User: The target is a bacterial CoA-binding domain-containing protein.

Target sequence: MNSSKRVLIVGASDKPDRYAHKALVALRHHGHGVVLVHPRLKEIDGLPVHADISDVTEPVDTVTMYVSPAISSGLAEKFIALKPQRVIFNPGSENPELESQLAAAGIHPEEACTLVLLATGQF

Starting nanobody, numbered sequentially along the chain: QLQLVESGGGLVQAGGSLRLSCTASGSIYLMGWFRQGPGKEREFVAVILIDFSRTYYVDSVKGRFTISRDNAKNTLYLQMNSLKSEDTAVYYCAAAGLGYMNGFDYWGKGTRVTVSS

Co-folded model of the target and the binder:
Amino acid sequence: MNSSKRVLIVGASDKPDRYAHKALVALRHHGHGVVLVHPRLKEIDGLPVHADISDVTEPVDTVTMYVSPAISSGLAEKFIALKPQRVIFNPGSENPELESQLAAAGIHPEEACTLVLLATGQF
Amino acid sequence: QLQLVESGGGLVQAGGSLRLSCTASGSIYLMGWFRQGPGKEREFVAVILIDFSRTYYVDSVKGRFTISRDNAKNTLYLQMNSLKSEDTAVYYCAAAGLGYMNGFDYWGKGTRVTVSS
């Protein structure tokens, strides 16, 4: 078994044309576990959905960010408590202040595209 | 079905330049160039995320190669400058379509680049 990771998708979506949903599908195709958070949806693609990041009890290796800086700026303490190894900031989600906070807490911020990392074997 | 047609390969002296082209049609979110050198596995060279025009390169070509796309012509380019003998390979255009999420599912036949000393 290749190094399967458990990946939290922030900004999860049930809409197939959204990049967050494409990432959900691609992560599962590559054998990774996904953890989903959405304030209102209970299920996406048959997978259970947590109401908030603080409800996530599974160890998470990687967070993939699909929300704007306006939304993510309130999430630093939740990511620090979650203690992932890295947080990937996909195009449009870059947040330098949050990235600095995460780095100071020992969490690697990575400005990249999750779909590209998967497609090129760099995830 | 998505069809990819490469052109622009050839023989070039070290230090020279070549421009590869690839015409594609269909619904595409990633395009890129891969290469396979003699006795080596295929490796990614450069990719472009279409909607954001974001580009990504393997370290060995950064600063020398430039990927770009002309959306009006549905054409992907790879400008290869300062070519080295280790760049000798068959270069493949590749694409990921919107209906498939398992990476690059569509591949061209390849165009040969030979860099002589």

Every structure and binding outcome discussed here comes from computation, with no experimental measurement behind it.

The first step is Y56V. The binder's Tyr56 rests against Cys113 and Val116 of the target. How does valine compare?

Model: It ranks worse than the start, so Tyr56 stays. The variant has no reliably predicted pose from which to read contacts. Valine is probably too short to cover the nonpolar surface that the ring reaches.

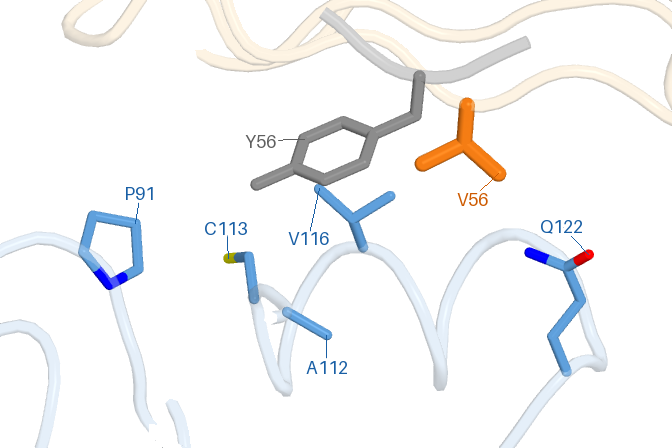
Y56V near target Cys113 and Val116, with the old side chain in gray, the new one in orange and target residues in blue. Each close-up shows one of several predicted models, with close polar atoms joined by dashes; the text counts only contacts that most of the models share.

User: What about L49Y? The binder's Leu49 lies against target Tyr19 and Cys113.

Model: The modelled interaction gets far weaker, and the replacement is dropped. The binder can no longer be placed with confidence. A plausible reason is that the large, rigid tyrosine does not fit the space leucine occupies.

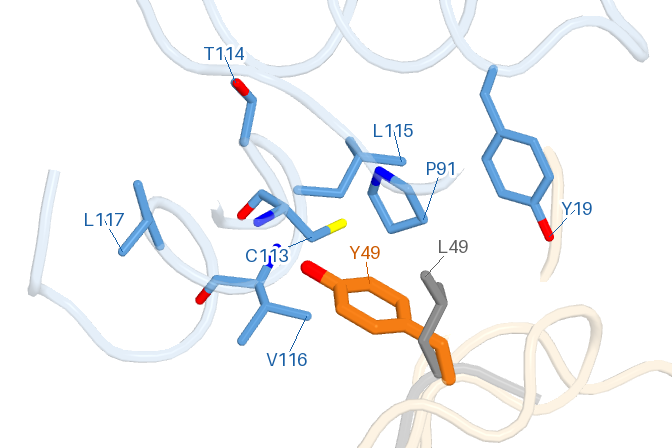
L49Y laid onto the earlier design's pose, near target Tyr19, Cys113 and Val116.

User: G103T adds a side chain where the binder's Gly103 only grazes Ala119, in a target helix. What happens?

Model: The ranking hardly moves, so the start remains the best design so far. Thr103 just brushes target His30. Binder Met101 trades target Lys22 for His29, while binder Leu30 loses target Val116 and binder Asn102 loses His29. The contacts seem to shuffle without net benefit.

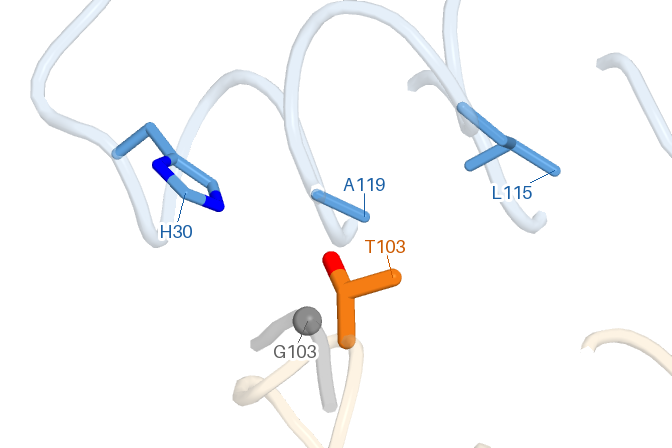
G103T with target His30, Leu115 and Ala119.

User: The binder's Leu30 touches Val116 in that same target helix. How does L30M fare?

Model: This variant is expected to be a stronger binder and becomes the best design so far. Met30 keeps the contact with target Val116, and binder Leu49 now reaches that valine too. The flexible, unbranched methionine may let the nonpolar side chains settle more closely around it.

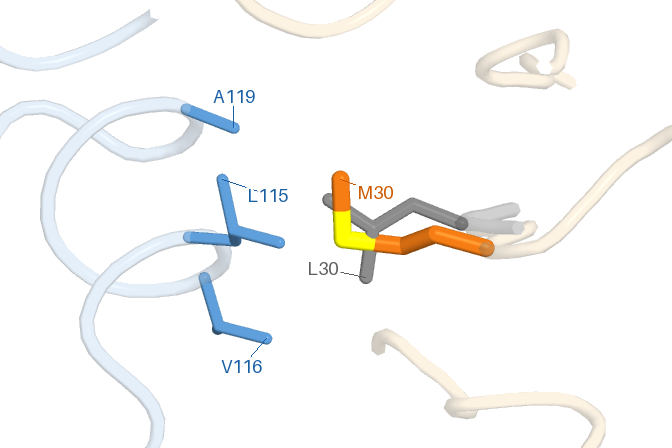
L30M beside target Leu115, Val116 and Ala119.

User: With Met30 in place, what does R54K do? The binder's Arg54 leans on target Pro91 and forms a salt bridge with Glu94, both loop residues.

Model: It ranks about the same, and Arg54 is retained. Lys54 still meets Pro91, but the salt bridge disappears, as does the contact between binder Leu49 and target Val116. This suggests the charge pair contributes little, as is common for salt bridges exposed to water.

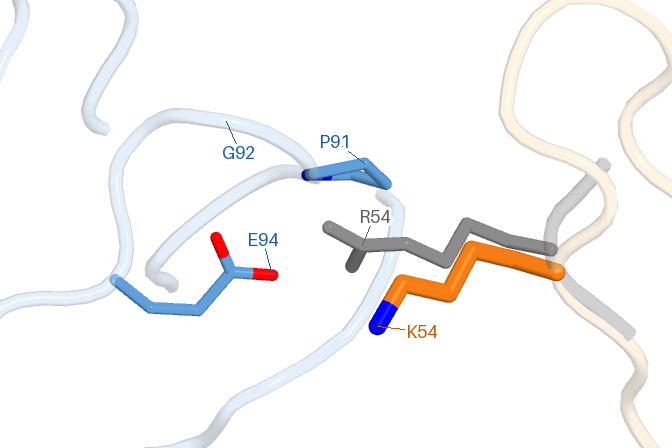
R54K with target Pro91, Gly92 and Glu94.

User: And L49F, where the binder's Leu49 now contacts target Cys113 and Val116?

Model: That ranks far worse, so leucine stays. No dependable pose emerges. Since phenylalanine lacks tyrosine's hydroxyl and still does badly, the bulk and flat shape of the ring are the likelier problem.

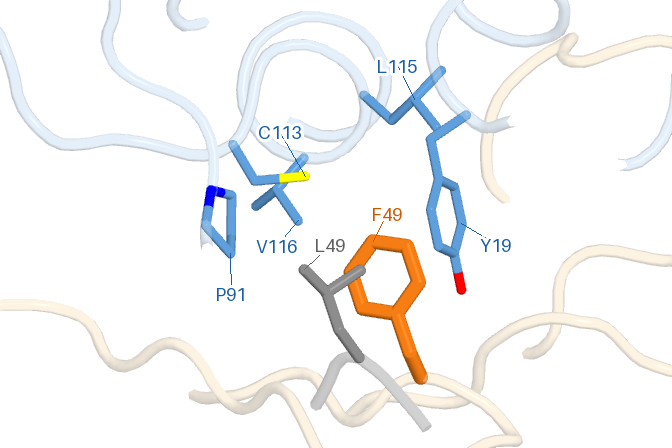
L49F among target Tyr19, Cys113 and Val116.

User: This step applies L49Y to the Met30 design, replacing the same leucine against target Cys113 and Val116. What is the result?

Model: A far weaker binder is expected, and the replacement is set aside. The pose is again uncertain. Methionine at binder position 30 apparently makes no extra room for a ring here.

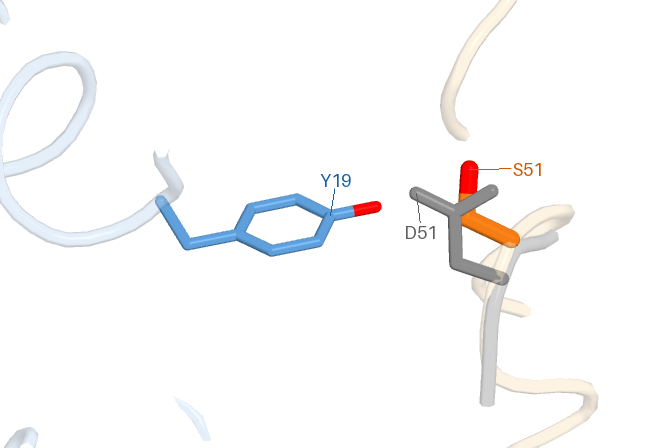
D51S near target Tyr19.

User: The binder's Asp51 both touches target Tyr19 and hydrogen-bonds to it. How does D51S compare with the Met30 design?

Model: The modelled interaction becomes much weaker, so Asp51 is kept. The prediction settles on no trustworthy arrangement. Serine can form hydrogen bonds, but it is shorter and uncharged, and probably cannot hold the tyrosine as a carboxylate does.

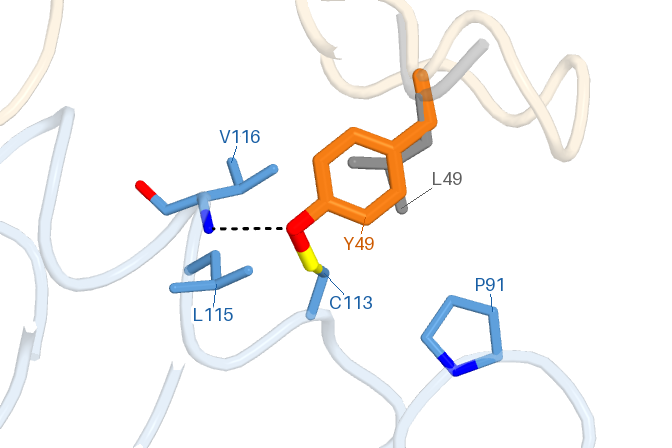
L49Y with target Pro91, Cys113, Leu115 and Val116.

User: The binder's Tyr100 makes no consistent contact with the target. What comes of Y100T?

Model: It ranks better and joins L30M in the best design so far. Thr100 has no lasting contact with the target either, so the contacts do not explain the gain. An effect on the shape of the binder's loop is possible.

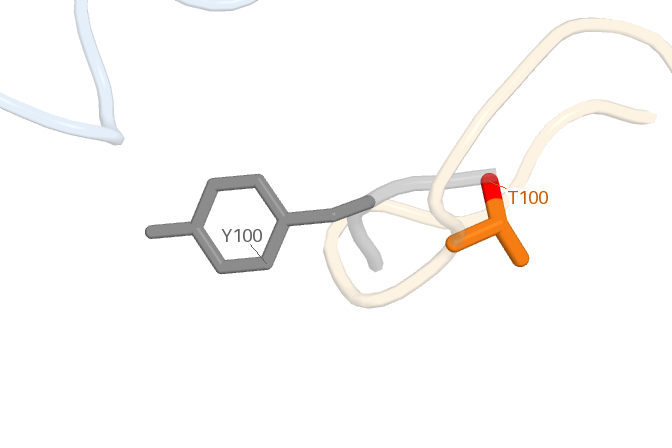
Y100T with the old binder laid onto the new pose and no target residue close enough to be drawn.

User: How about N102I? The binder's Asn102 sits against His29 in a target helix.

Model: The modelled interaction is essentially unchanged, and Asn102 stays. Ile102 keeps His29 and also reaches target Val25. The added nonpolar contact may be too peripheral to matter, or may only make up for losing the polar amide.

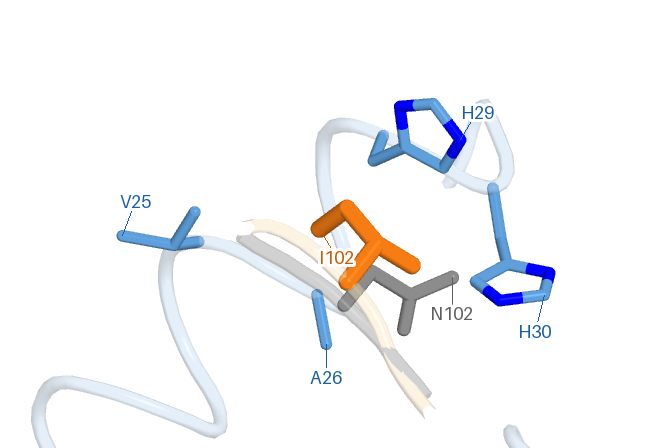
N102I alongside target Val25, Ala26, His29 and His30.

User: In the design carrying Met30 and Thr100, binder Leu49 touches target Cys113. What does L49F do there?

Model: It ranks far worse and is not carried forward. Once more the binder has no convincing placement. Both aromatic replacements have now fared badly in two backgrounds, which points to a tight local limit on size or shape.

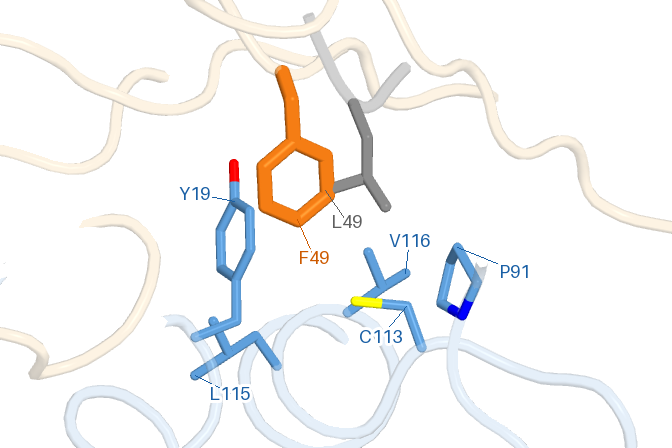
L49F near target Tyr19, Pro91, Cys113 and Val116.

User: F104L replaces the binder's Phe104, which rests on target Ala119. How does it rank?

Model: About level with the best design so far, which keeps Phe104. Leu104 still covers Ala119, and binder Met30 now touches that alanine as well. A nonpolar side chain seems sufficient here, with or without a ring.

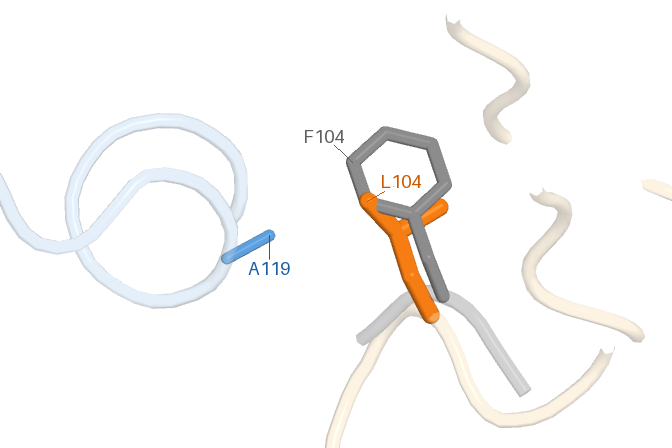
F104L next to target Ala119.

User: The binder's Phe52 contacts target Tyr19 and Pro91. What is predicted for F52W?

Model: Binding is expected to be about as strong as before, so Phe52 remains. Trp52 holds on to Pro91 but exchanges Tyr19 for target Gly92. The position appears to have room for a larger ring, with the new contact perhaps offsetting the lost one.

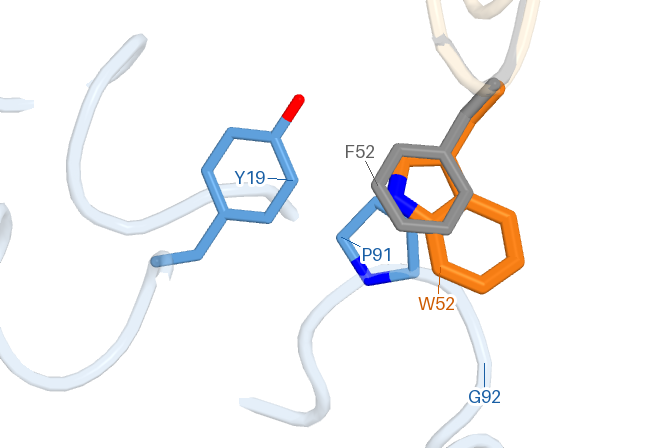
F52W with target Tyr19, Pro91 and Gly92.

User: What about Y56M? In the best design so far, binder Tyr56 lies on target Val116.

Model: The modelled interaction gets far weaker, and tyrosine is kept. The pose is too uncertain to describe new contacts. Methionine is longer than valine, yet neither substitutes for tyrosine, so reach alone is unlikely to be the issue. The broad ring, or possibly its hydroxyl, seems to matter.

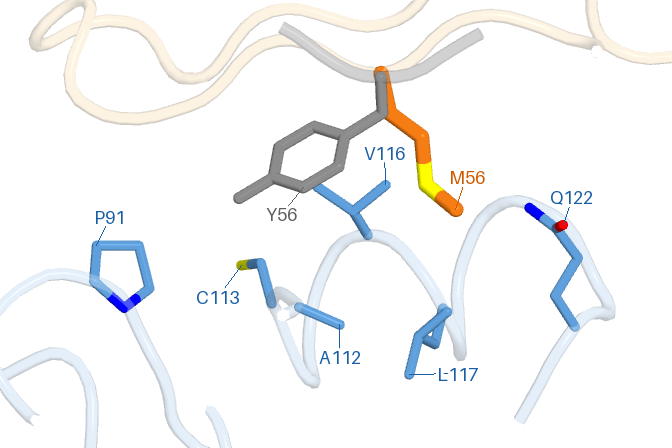
Y56M near target Ala112, Cys113 and Val116.

User: The binder's Tyr29 currently presses against Tyr19 and Lys22, both helical residues of the target. How does Y29S turn out?

Model: It is expected to be a stronger binder, and Ser29 is carried forward with Met30 and Thr100. The serine itself makes no steady contact with the target. However, the backbone of binder Gly99 gains a hydrogen bond to target Lys22, and binder Met101 leaves target Val25 and meets Tyr19 and Lys22. Binder Met30 loses its contact with target Val116. Removing the bulky ring probably lets the binder's loop around Met101 take over that part of the helix.

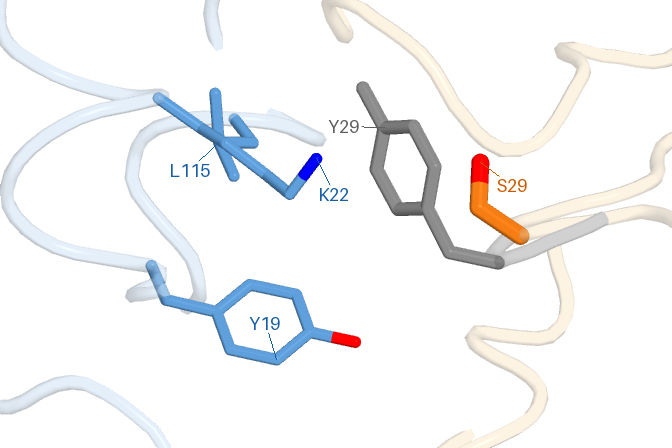
Y29S with target Tyr19, Lys22 and Leu115.

User: G103D puts an aspartate at the binder's Gly103, which only skims target Ala119. What follows?

Model: The design ranks far worse, so glycine stays. Asp103 hydrogen-bonds to target His29 and His30, while binder Met101 picks up His29 and binder Asn102 picks up target Leu115. But the backbones of binder Leu98 and Gly99 lose their hydrogen bonds to target Lys22, and Met101 loses target Tyr19. The aspartate may draw the loop toward the histidines, at the expense of more valuable contacts.

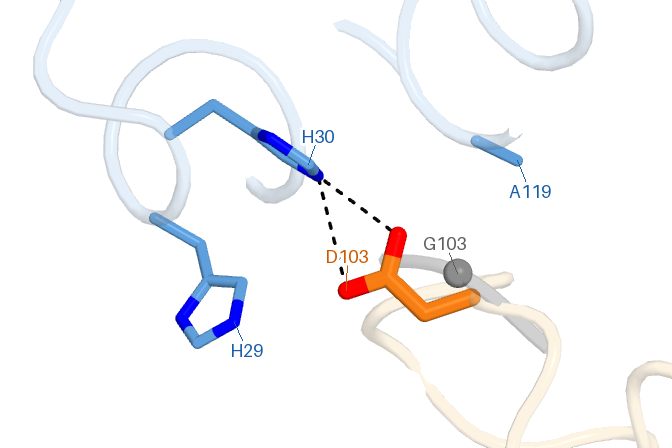
G103D beside target His29, His30 and Ala119.

User: The binder's Asn102 touches target His29 and has a backbone hydrogen bond to target His30. What does N102Y do?

Model: A weaker binder is expected, and Asn102 is retained. Tyr102 preserves both interactions and adds target Val25, so the contacts alone do not account for the decline. Isoleucine also reaches Val25 without a penalty, which hints that the larger ring is harder to accommodate.

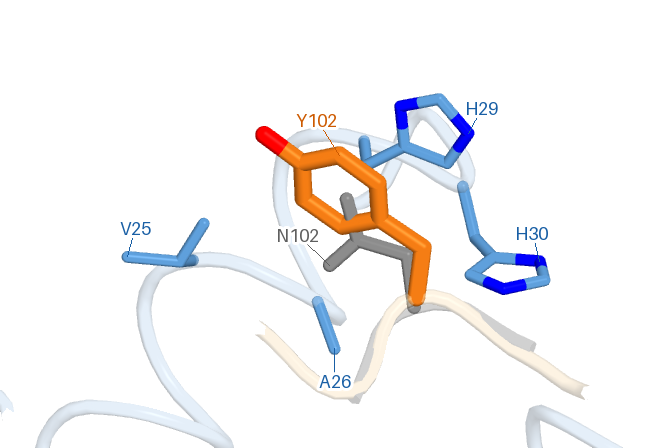
N102Y with target Val25, Ala26, His29 and His30.

User: And G103S, at the binder glycine that lightly touches target Ala119?

Model: There is no real change in rank, and Gly103 stays. Ser103 makes the same glancing contact, while binder Asn102 gains target Ala26. With serine and threonine both tolerated, the trouble with aspartate more likely comes from its charge than from simply having a side chain.

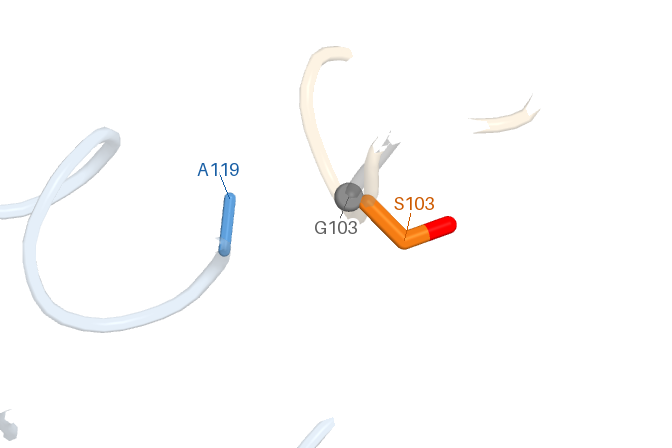
G103S near target Ala119.

User: Which design is best overall?

Model: The one combining Y29S, L30M and Y100T. It ranks far better than the start, and its interface is predicted with confidence.

Final sequence: QLQLVESGGGLVQAGGSLRLSCTASGSISMMGWFRQGPGKEREFVAVILIDFSRTYYVDSVKGRFTISRDNAKNTLYLQMNSLKSEDTAVYYCAAAGLGTMNGFDYWGKGTRVTVSS

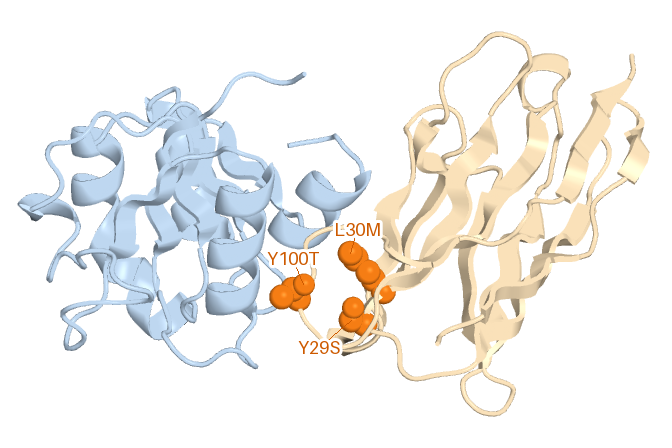
The whole final complex, with the target in pale blue, the binder in pale orange and the side chains that differ from the start as orange spheres.

User: What does this target want from a binder?

Model: The predictions favor a closely fitted core at binder positions 49, 51 and 56: leucine against target Cys113, aspartate hydrogen-bonded to target Tyr19, and tyrosine across target Ala112, Cys113 and Val116. Binder Phe44 and Val47 extend this surface, though no step tests them.

They also favor a small serine at binder position 29, methionine at 30 and threonine at 100. In that setting the backbone of binder Leu98 and Gly99 bonds to target Lys22, and binder Met101 lies against target Tyr19, Lys22 and Leu115.

Other binder positions allow more choice: phenylalanine or tryptophan at 52, arginine or lysine at 54, asparagine or isoleucine at 102, a small uncharged residue at 103, and phenylalanine or leucine at 104.

The predictions argue against aromatic rings at 49, serine at 51, valine or methionine at 56, tyrosine at 102 and aspartate at 103. Extra contacts alone do not make the modelled interaction stronger, particularly when they displace those with target Tyr19 and Lys22.